Student: The target is thioredoxin from Aphanomyces: MTVHEKAFESAADFKAEITKPEYNDKLIIVDFTATWCGPCQAIKPALHDLATAEAGVVFFAIDVDDSDGASGELGISAMPTFHAYKNGNKVGEVVGASIDKLKALVATHK

The starting nanobody is: DVQLVESGGGLVNPGGSLRLSCAASGRTFSTYGMGWFRQAPGKEREFVVAIDKDGRTDDAVSLEGRFTISRDNAKNTVYLQINSLRPEDTAVYYCASLELRYEGGLLIYGRLHYWGQGTLVTVSS

Predicted complex (target, then binder):
């Protein structure tokens, strides 16, 4: 499957989404990104390849300009930032466009 | 707090070169990262190149190194050198101020604060 583009008005709306039963026991990787962020755009092909390779892992992309309130409430101050969630809990993060660190994060928590 | 004014756009022949300038007014130019972006007709604005306060740069791989950013903190100015111009480089070019920090060998992007008004570059076909 691919990376799902999502937008949320608040952190509460984001938390409601990631706690839906369809995500039970699945790792969710969230890419907080921006169209004007060069490294954010540059990592997208590798992120898509990772999403294809890891069929059991759910991938979201959140544009911080489209989800300004939610991103701010979630403490996003640098792009790209990747969060890892499982069963509603944040289990890890990667700051910066490192596909190798992101692969390691996925391997640890999937 | 910062005003950004681009200049140097114009009509150029394919294969030519052009140097754009972005003059910053206001406070503390030397503490900000700066970037160049462009918007072609009918397309979204896209990243071209950025430079942090210490001179570290980041550029879009798809542009094949034809675009070089530099800064002159004494003049509060950033420059964009565009070489080997192609018709697809036709766009309005914008400079912007943004937070950049260098960490773990990567430039990390923070908030984008101000955009300039843009300068038009037209490459004849």
């Amino acid at each position: 499957m691919t990376v799902h583009e999502k937008a949320f008005e608040s952190a509460a709306d984001f938390k409601a989404e990631i706690t839906k039963p369809e995500y039970n026991d699945k790792l969710i990787i969230v890419d907080f990104t921006a169209t004007w962020c060069g490294p954010c755009q540059a990592i997208k092909p590798a992120l898509h390849d990772l999403a294809t390779a890891e069929a059991g892992v759910v991938f979201f992309a959140i544009d911080v300009d489209d989800s300004d309130g939610a991103s701010g409430e979630l403490g996003i101050s640098a792009m790209p930032t990747f969060h890892a969630y499982k069963n509603g809990n944040k289990v890890g993060e990667v700051v910066g466009a490192s596909i190798d660190k992101l692969k390691a994060l996925v391997a640890t928590h999937k | 707090d910062v005003q950004l004014v681009e200049s140097g756009g114009g009509l150029v022949n394919p294969g030519g070169s052009l140097r754009l300038s972005c003059a910053a007014s206001g406070r503390t130019f030397s503490t900000y990262g700066m970037g160049w972006f462009r918007q072609a007709p009918g397309k979204e604005r896209e990243f071209v190149v950025a430079i942090d306060k210490d001179g570290r740069t980041d550029d879009a791989v798809s542009l094949e190194g034809r675009f070089t950013i530099s800064r002159d903190n004494a003049k509060n100015t950033v420059y964009l050198q565009i070489n080997s111009l192609r018709p697809e480089d036709t766009a309005v070019y914008y400079c912007a101020s943004l937070e950049l920090r260098y960490e773990g060998g990567l430039l990390i992007y923070g908030r984008l604060h101000y955009w300039g008004q843009g300068t038009l570059v037209t490459v004849s076909s």

Tutor: The structures and binding effects here are computed, so treat them as plausible guesses rather than measurements.

Student: Numbering each chain sequentially, the first design has glutamine in place of Leu98, serine in place of Arg101 and tryptophan in place of Tyr109, all in the nanobody's CDR3 loop. On the target, Leu98 grazes Trp36 and Arg101 grazes Ala78, while Tyr109 rests against Trp36, Cys37 and Pro39 and forms a backbone-to-backbone hydrogen bond with Met79. Is this predicted to undermine what the starting design does well?

Tutor: Yes, it undermines it, and no reliable binding position emerges. Tryptophan may be too bulky for the site at 109, but any of the swaps could be responsible.

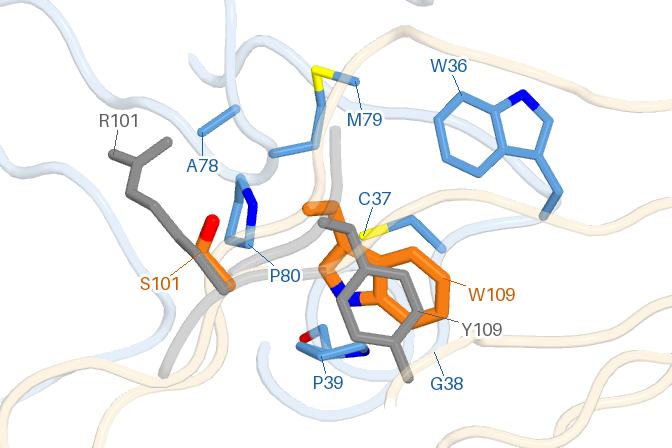
Tryptophan in place of Tyr109 and serine in place of Arg101 near target Trp36, Pro39 and Ala78, with old side chains gray, new ones orange and target residues blue. The close-ups each come from a single predicted structure, whose polar contacts are dashed; the description keeps to bonds found in a majority of the models.

Student: Next come tryptophan in place of Leu98, arginine in place of Tyr109 and isoleucine in place of Leu112. All the original residues touch the target's Trp36. How is predicted binding affected?

Tutor: Negatively, and the docking becomes uncertain. A charged arginine may suit that largely nonpolar patch poorly, though it isn't tested alone.

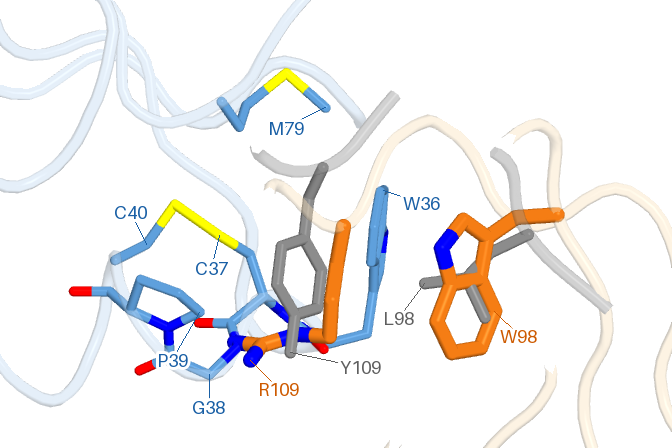
Arginine in place of Tyr109 and tryptophan in place of Leu98, laid onto the earlier pose near target Trp36, Pro39 and Met79.

Student: Take tyrosine in place of Asp58, histidine in place of Tyr109 and tyrosine in place of Leu112. Asp58, in CDR2, brushes the target's Pro39, and the others lie against its Trp36. Tighter or looser in the model?

Tutor: Looser, with no dependable pose. Histidine offers a smaller, more polar ring at 109, but I can't separate its effect from the others.

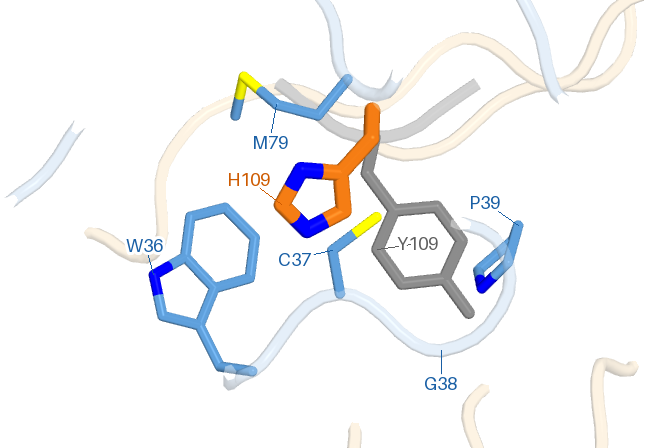
Histidine in place of Tyr109, laid onto the earlier pose near target Trp36, Cys37 and Pro39.

Student: CDR3's Arg111 just reaches the target's Trp36. Up, down or flat: where does predicted binding go with glutamate in place of Arg111?

Tutor: Down, and the nanobody finds no convincing placement. Reversing the charge might disturb the loop, but so faint a contact explains little.

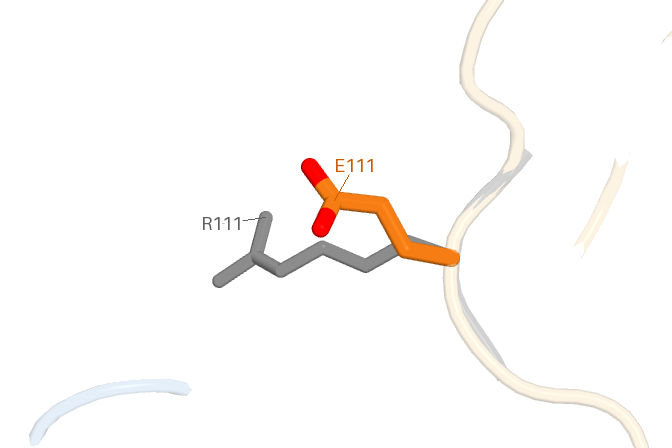
Glutamate in place of Arg111, with no target residue close enough to draw.

Student: Would serine in place of Tyr109 alone be expected to undermine the baseline's hold on the target's Trp36, Cys37, Pro39 and Met79?

Tutor: Yes, it would, and the pose is no longer trustworthy. Serine can still make backbone hydrogen bonds, so the missing ring is the likely problem.

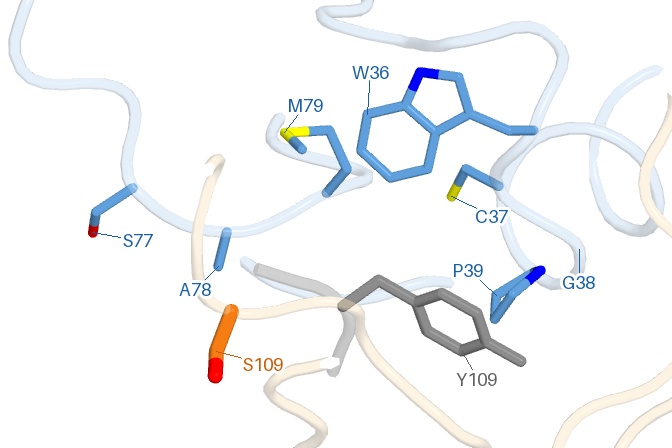
Serine in place of Tyr109 beside target Trp36, Cys37, Pro39 and Met79.

Student: How does leucine in place of Tyr109, against those same target residues, affect computed binding?

Tutor: Negatively, again without a settled pose. Being hydrophobic seems insufficient: a flat ring probably fits against tryptophan and proline better than a branched chain.

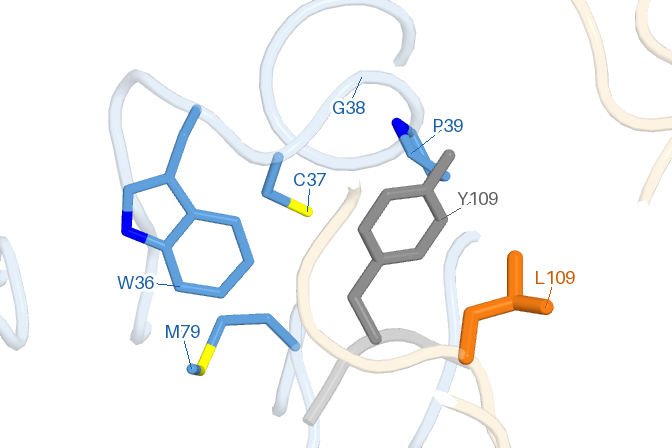
Leucine in place of Tyr109 beside target Trp36, Cys37 and Pro39.

Student: With glutamine in place of Asp58, which skims the target's Pro39, is the prediction tighter or looser?

Tutor: Looser, and the placement is unclear. The side chain becomes longer and neutral, but that marginal contact doesn't tell us why it matters.

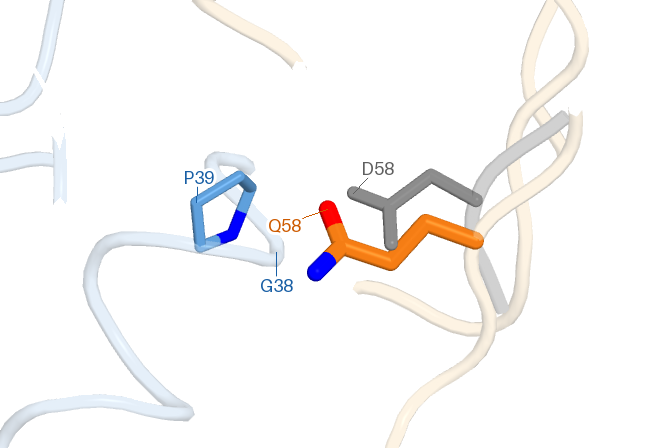
Glutamine in place of Asp58 near target Gly38 and Pro39.

Student: And asparagine in place of Asp58, beside the same proline: predicted up, down or flat?

Tutor: Down, with no reliable docking. Asparagine keeps roughly aspartate's shape, so extra length can't account for both amide results. The cause stays open.

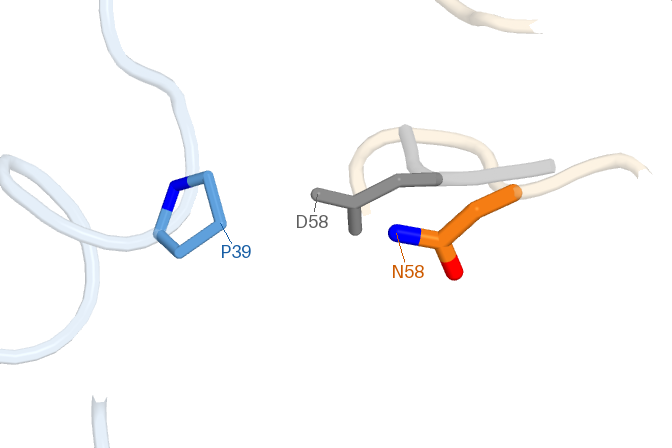
Asparagine in place of Asp58 near target Pro39.

Student: Leu107, in CDR3, only brushes the target's Pro39. Does tryptophan in place of Leu107 undermine the baseline in the model?

Tutor: No, it builds on it by a wide margin. Trp107 settles against Pro39, probably because its broad aromatic face covers a proline ring that leucine hardly reaches. This design becomes the baseline.

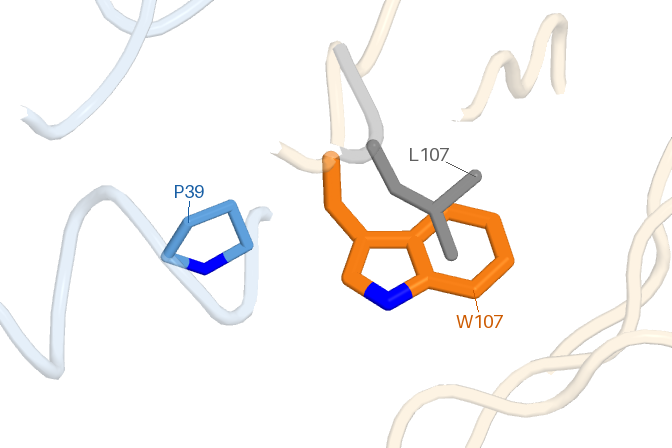
Tryptophan in place of Leu107 beside target Pro39.

Student: In this baseline, Leu98 makes no consistent contact with the target. How is expected binding affected by alanine in place of Leu98?

Tutor: Negatively. Alanine makes no lasting contact either, so the interface doesn't explain it. Perhaps leucine supports the loop from within. We keep Leu98.

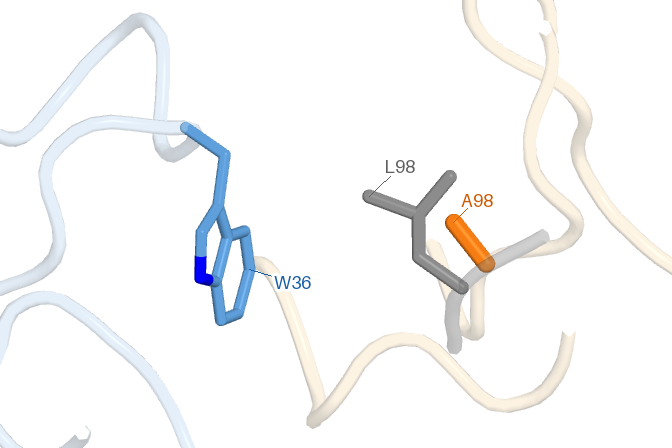
Alanine in place of Leu98 near target Trp36.

Student: Now histidine in place of Asp58, phenylalanine in place of Tyr109 and tyrosine in place of Gly110. Asp58 grazes the target's Pro39, Tyr109 has its usual contacts, and CDR3's Gly110 lightly meets Trp36, Ser77 and Met79. Tighter or looser, as modelled?

Tutor: Much tighter. Phe109 preserves tyrosine's contacts, including the backbone bond, while Tyr110 presses against the target's Ser77 and Ala78. His58 only skims Gly38 and Pro39, and Trp107 loses its packing on Pro39. The added surface at 110 could explain the gain, although this design can't assign credit. All three swaps enter the baseline.

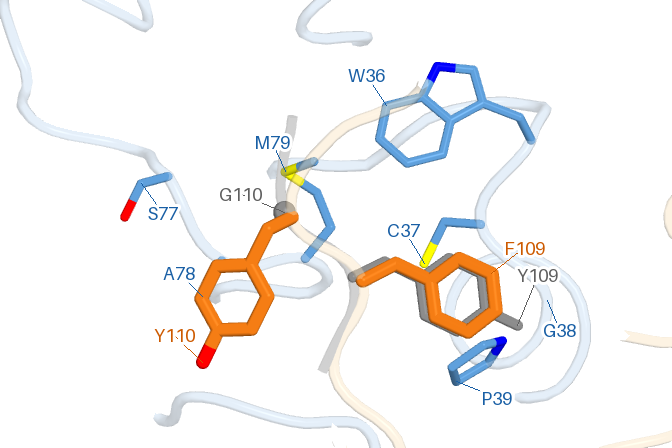
Phenylalanine in place of Tyr109 and tyrosine in place of Gly110 near target Trp36, Pro39, Ser77 and Ala78.

Student: Consider isoleucine in place of Leu98, arginine in place of Leu106 and methionine in place of Arg111. Leu106, in CDR3, lies against the target's Gly96, and the others graze its Trp36. Is computed binding up, down or flat?

Tutor: Far down, with no credible pose. Arginine puts a charge where leucine fits against a glycine, which may be costly, but the other swaps could contribute.

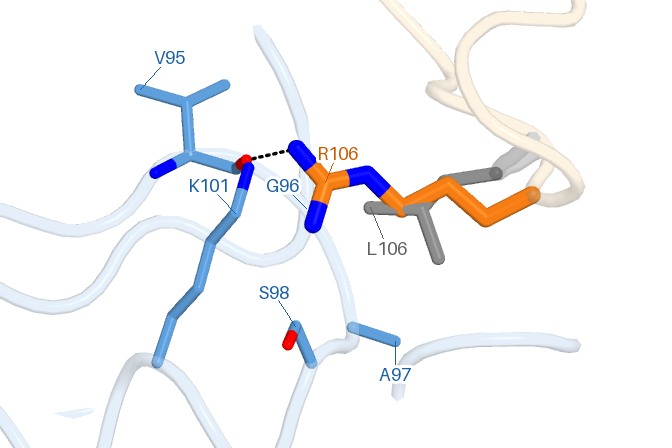
Arginine in place of Leu106 near target Val95, Gly96 and Ala97.

Student: Phe109 contacts the target's Trp36, Cys37, Pro39 and Met79. Is tyrosine in place of Phe109 predicted to undermine that?

Tutor: No, it builds on it, and this becomes the baseline. The contacts at 109 are unchanged, so they don't explain the hydroxyl's advantage. The result does suggest that the earlier gain came from position 58, 110 or both.

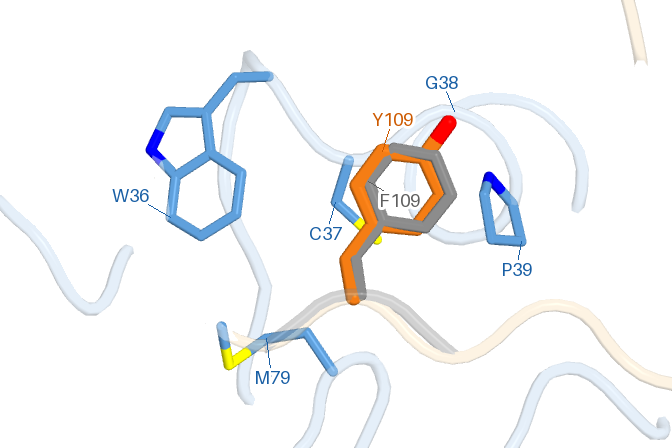
Tyrosine in place of Phe109 beside target Trp36, Cys37, Pro39 and Met79.

Student: What about isoleucine in place of Leu98, lysine in place of Tyr109 and glycine in place of Tyr110? Leu98 brushes the target's Trp36, Tyr109 sits as before, and Tyr110 rests on Ala78. How is predicted binding affected?

Tutor: Very negatively, and no clear pose remains. Removing neighboring rings probably strips away much of the packing, though the swaps' shares are unknown.

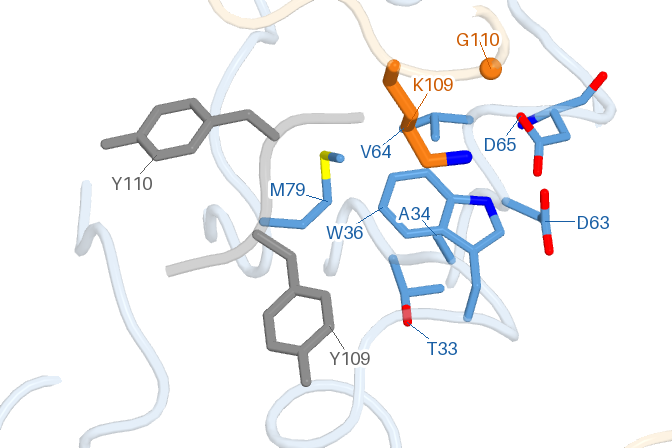
Lysine in place of Tyr109 and glycine in place of Tyr110, laid onto the earlier pose near target Trp36 and Met79.

Student: In the current baseline, Trp107 again lies against the target's Pro39. Should we expect tighter or looser binding with methionine in place of Trp107?

Tutor: Much looser, and the docking turns uncertain. Methionine, like leucine, is nonpolar but has no ring, which supports the idea that this proline favors an aromatic face.

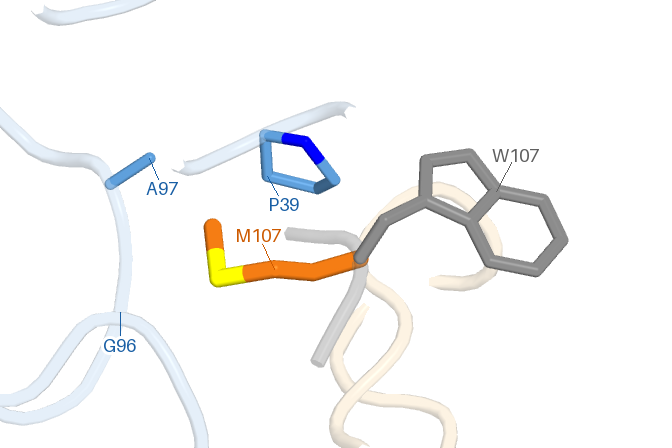
Methionine in place of Trp107 near target Pro39, Gly96 and Ala97.

Student: Tyr110 leans on the target's Ala78. With only glycine in place of Tyr110, is predicted binding up, down or flat?

Tutor: Far down. Gly110 merely grazes Ser77 and Ala78. The framework's Glu44 gains contact with the target's Thr35, and Arg45 forms a hydrogen bond to it involving the backbone, but these don't compensate. This isolates Tyr110's value, probably from covering Ala78 and perhaps from making the loop less flexible.

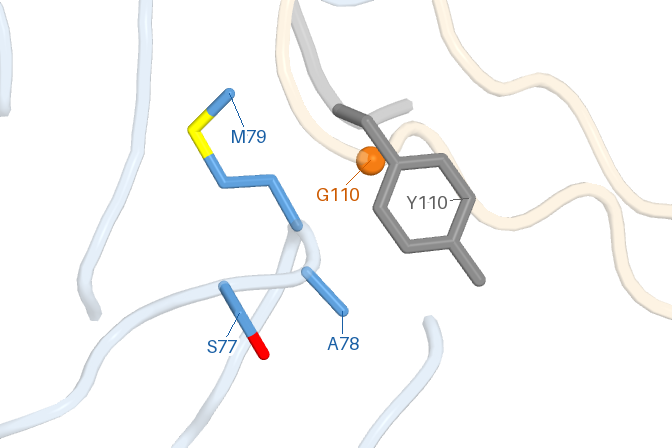
Glycine in place of Tyr110 near target Ser77, Ala78 and Met79.

Student: Which design comes out best overall?

Tutor: The one with histidine in place of Asp58, tryptophan in place of Leu107 and tyrosine in place of Gly110, retaining Tyr109. It has a confidently modelled interface and is predicted to bind far better than the starting design.

Its sequence is: DVQLVESGGGLVNPGGSLRLSCAASGRTFSTYGMGWFRQAPGKEREFVVAIDKDGRTHDAVSLEGRFTISRDNAKNTVYLQINSLRPEDTAVYYCASLELRYEGGLWIYYRLHYWGQGTLVTVSS

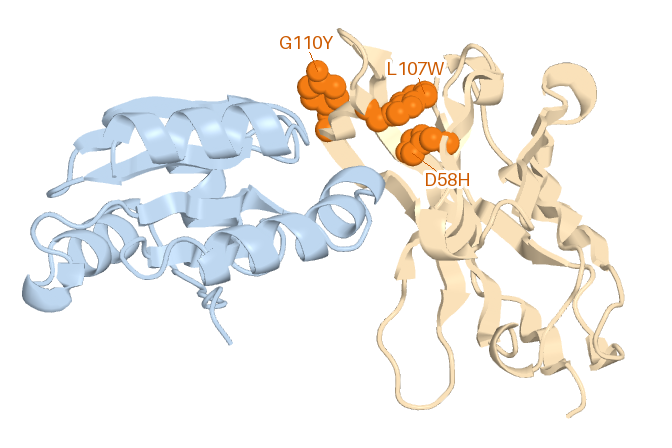
The whole final complex, with the target pale blue, the binder pale orange and side chains that differ from the start as orange spheres.

Student: So what does this target want from a binder?

Tutor: The predictions favor aromatic and nonpolar side chains, mostly from CDR3. Position 109 does best as tyrosine, with phenylalanine behind it, covering the target's Trp36, Cys37 and Pro39 while its backbone bonds to Met79. Tryptophan suits 107, against Pro39, and tyrosine suits 110, against Ala78.

Around them, the binder's Leu106 meets the target's Gly96, and Ile108 meets Ala78 and Val95. Leu112 joins framework Phe37 and Trp115 around the target's Trp36, while framework Phe47 rests on Gly38. His58 is carried along without a separate test.

The predictions discourage losing the rings at 107, 109 or 110. They also disfavor alanine at 98, glutamate at 111, and glutamine or asparagine at 58, so even residues with little target contact need care.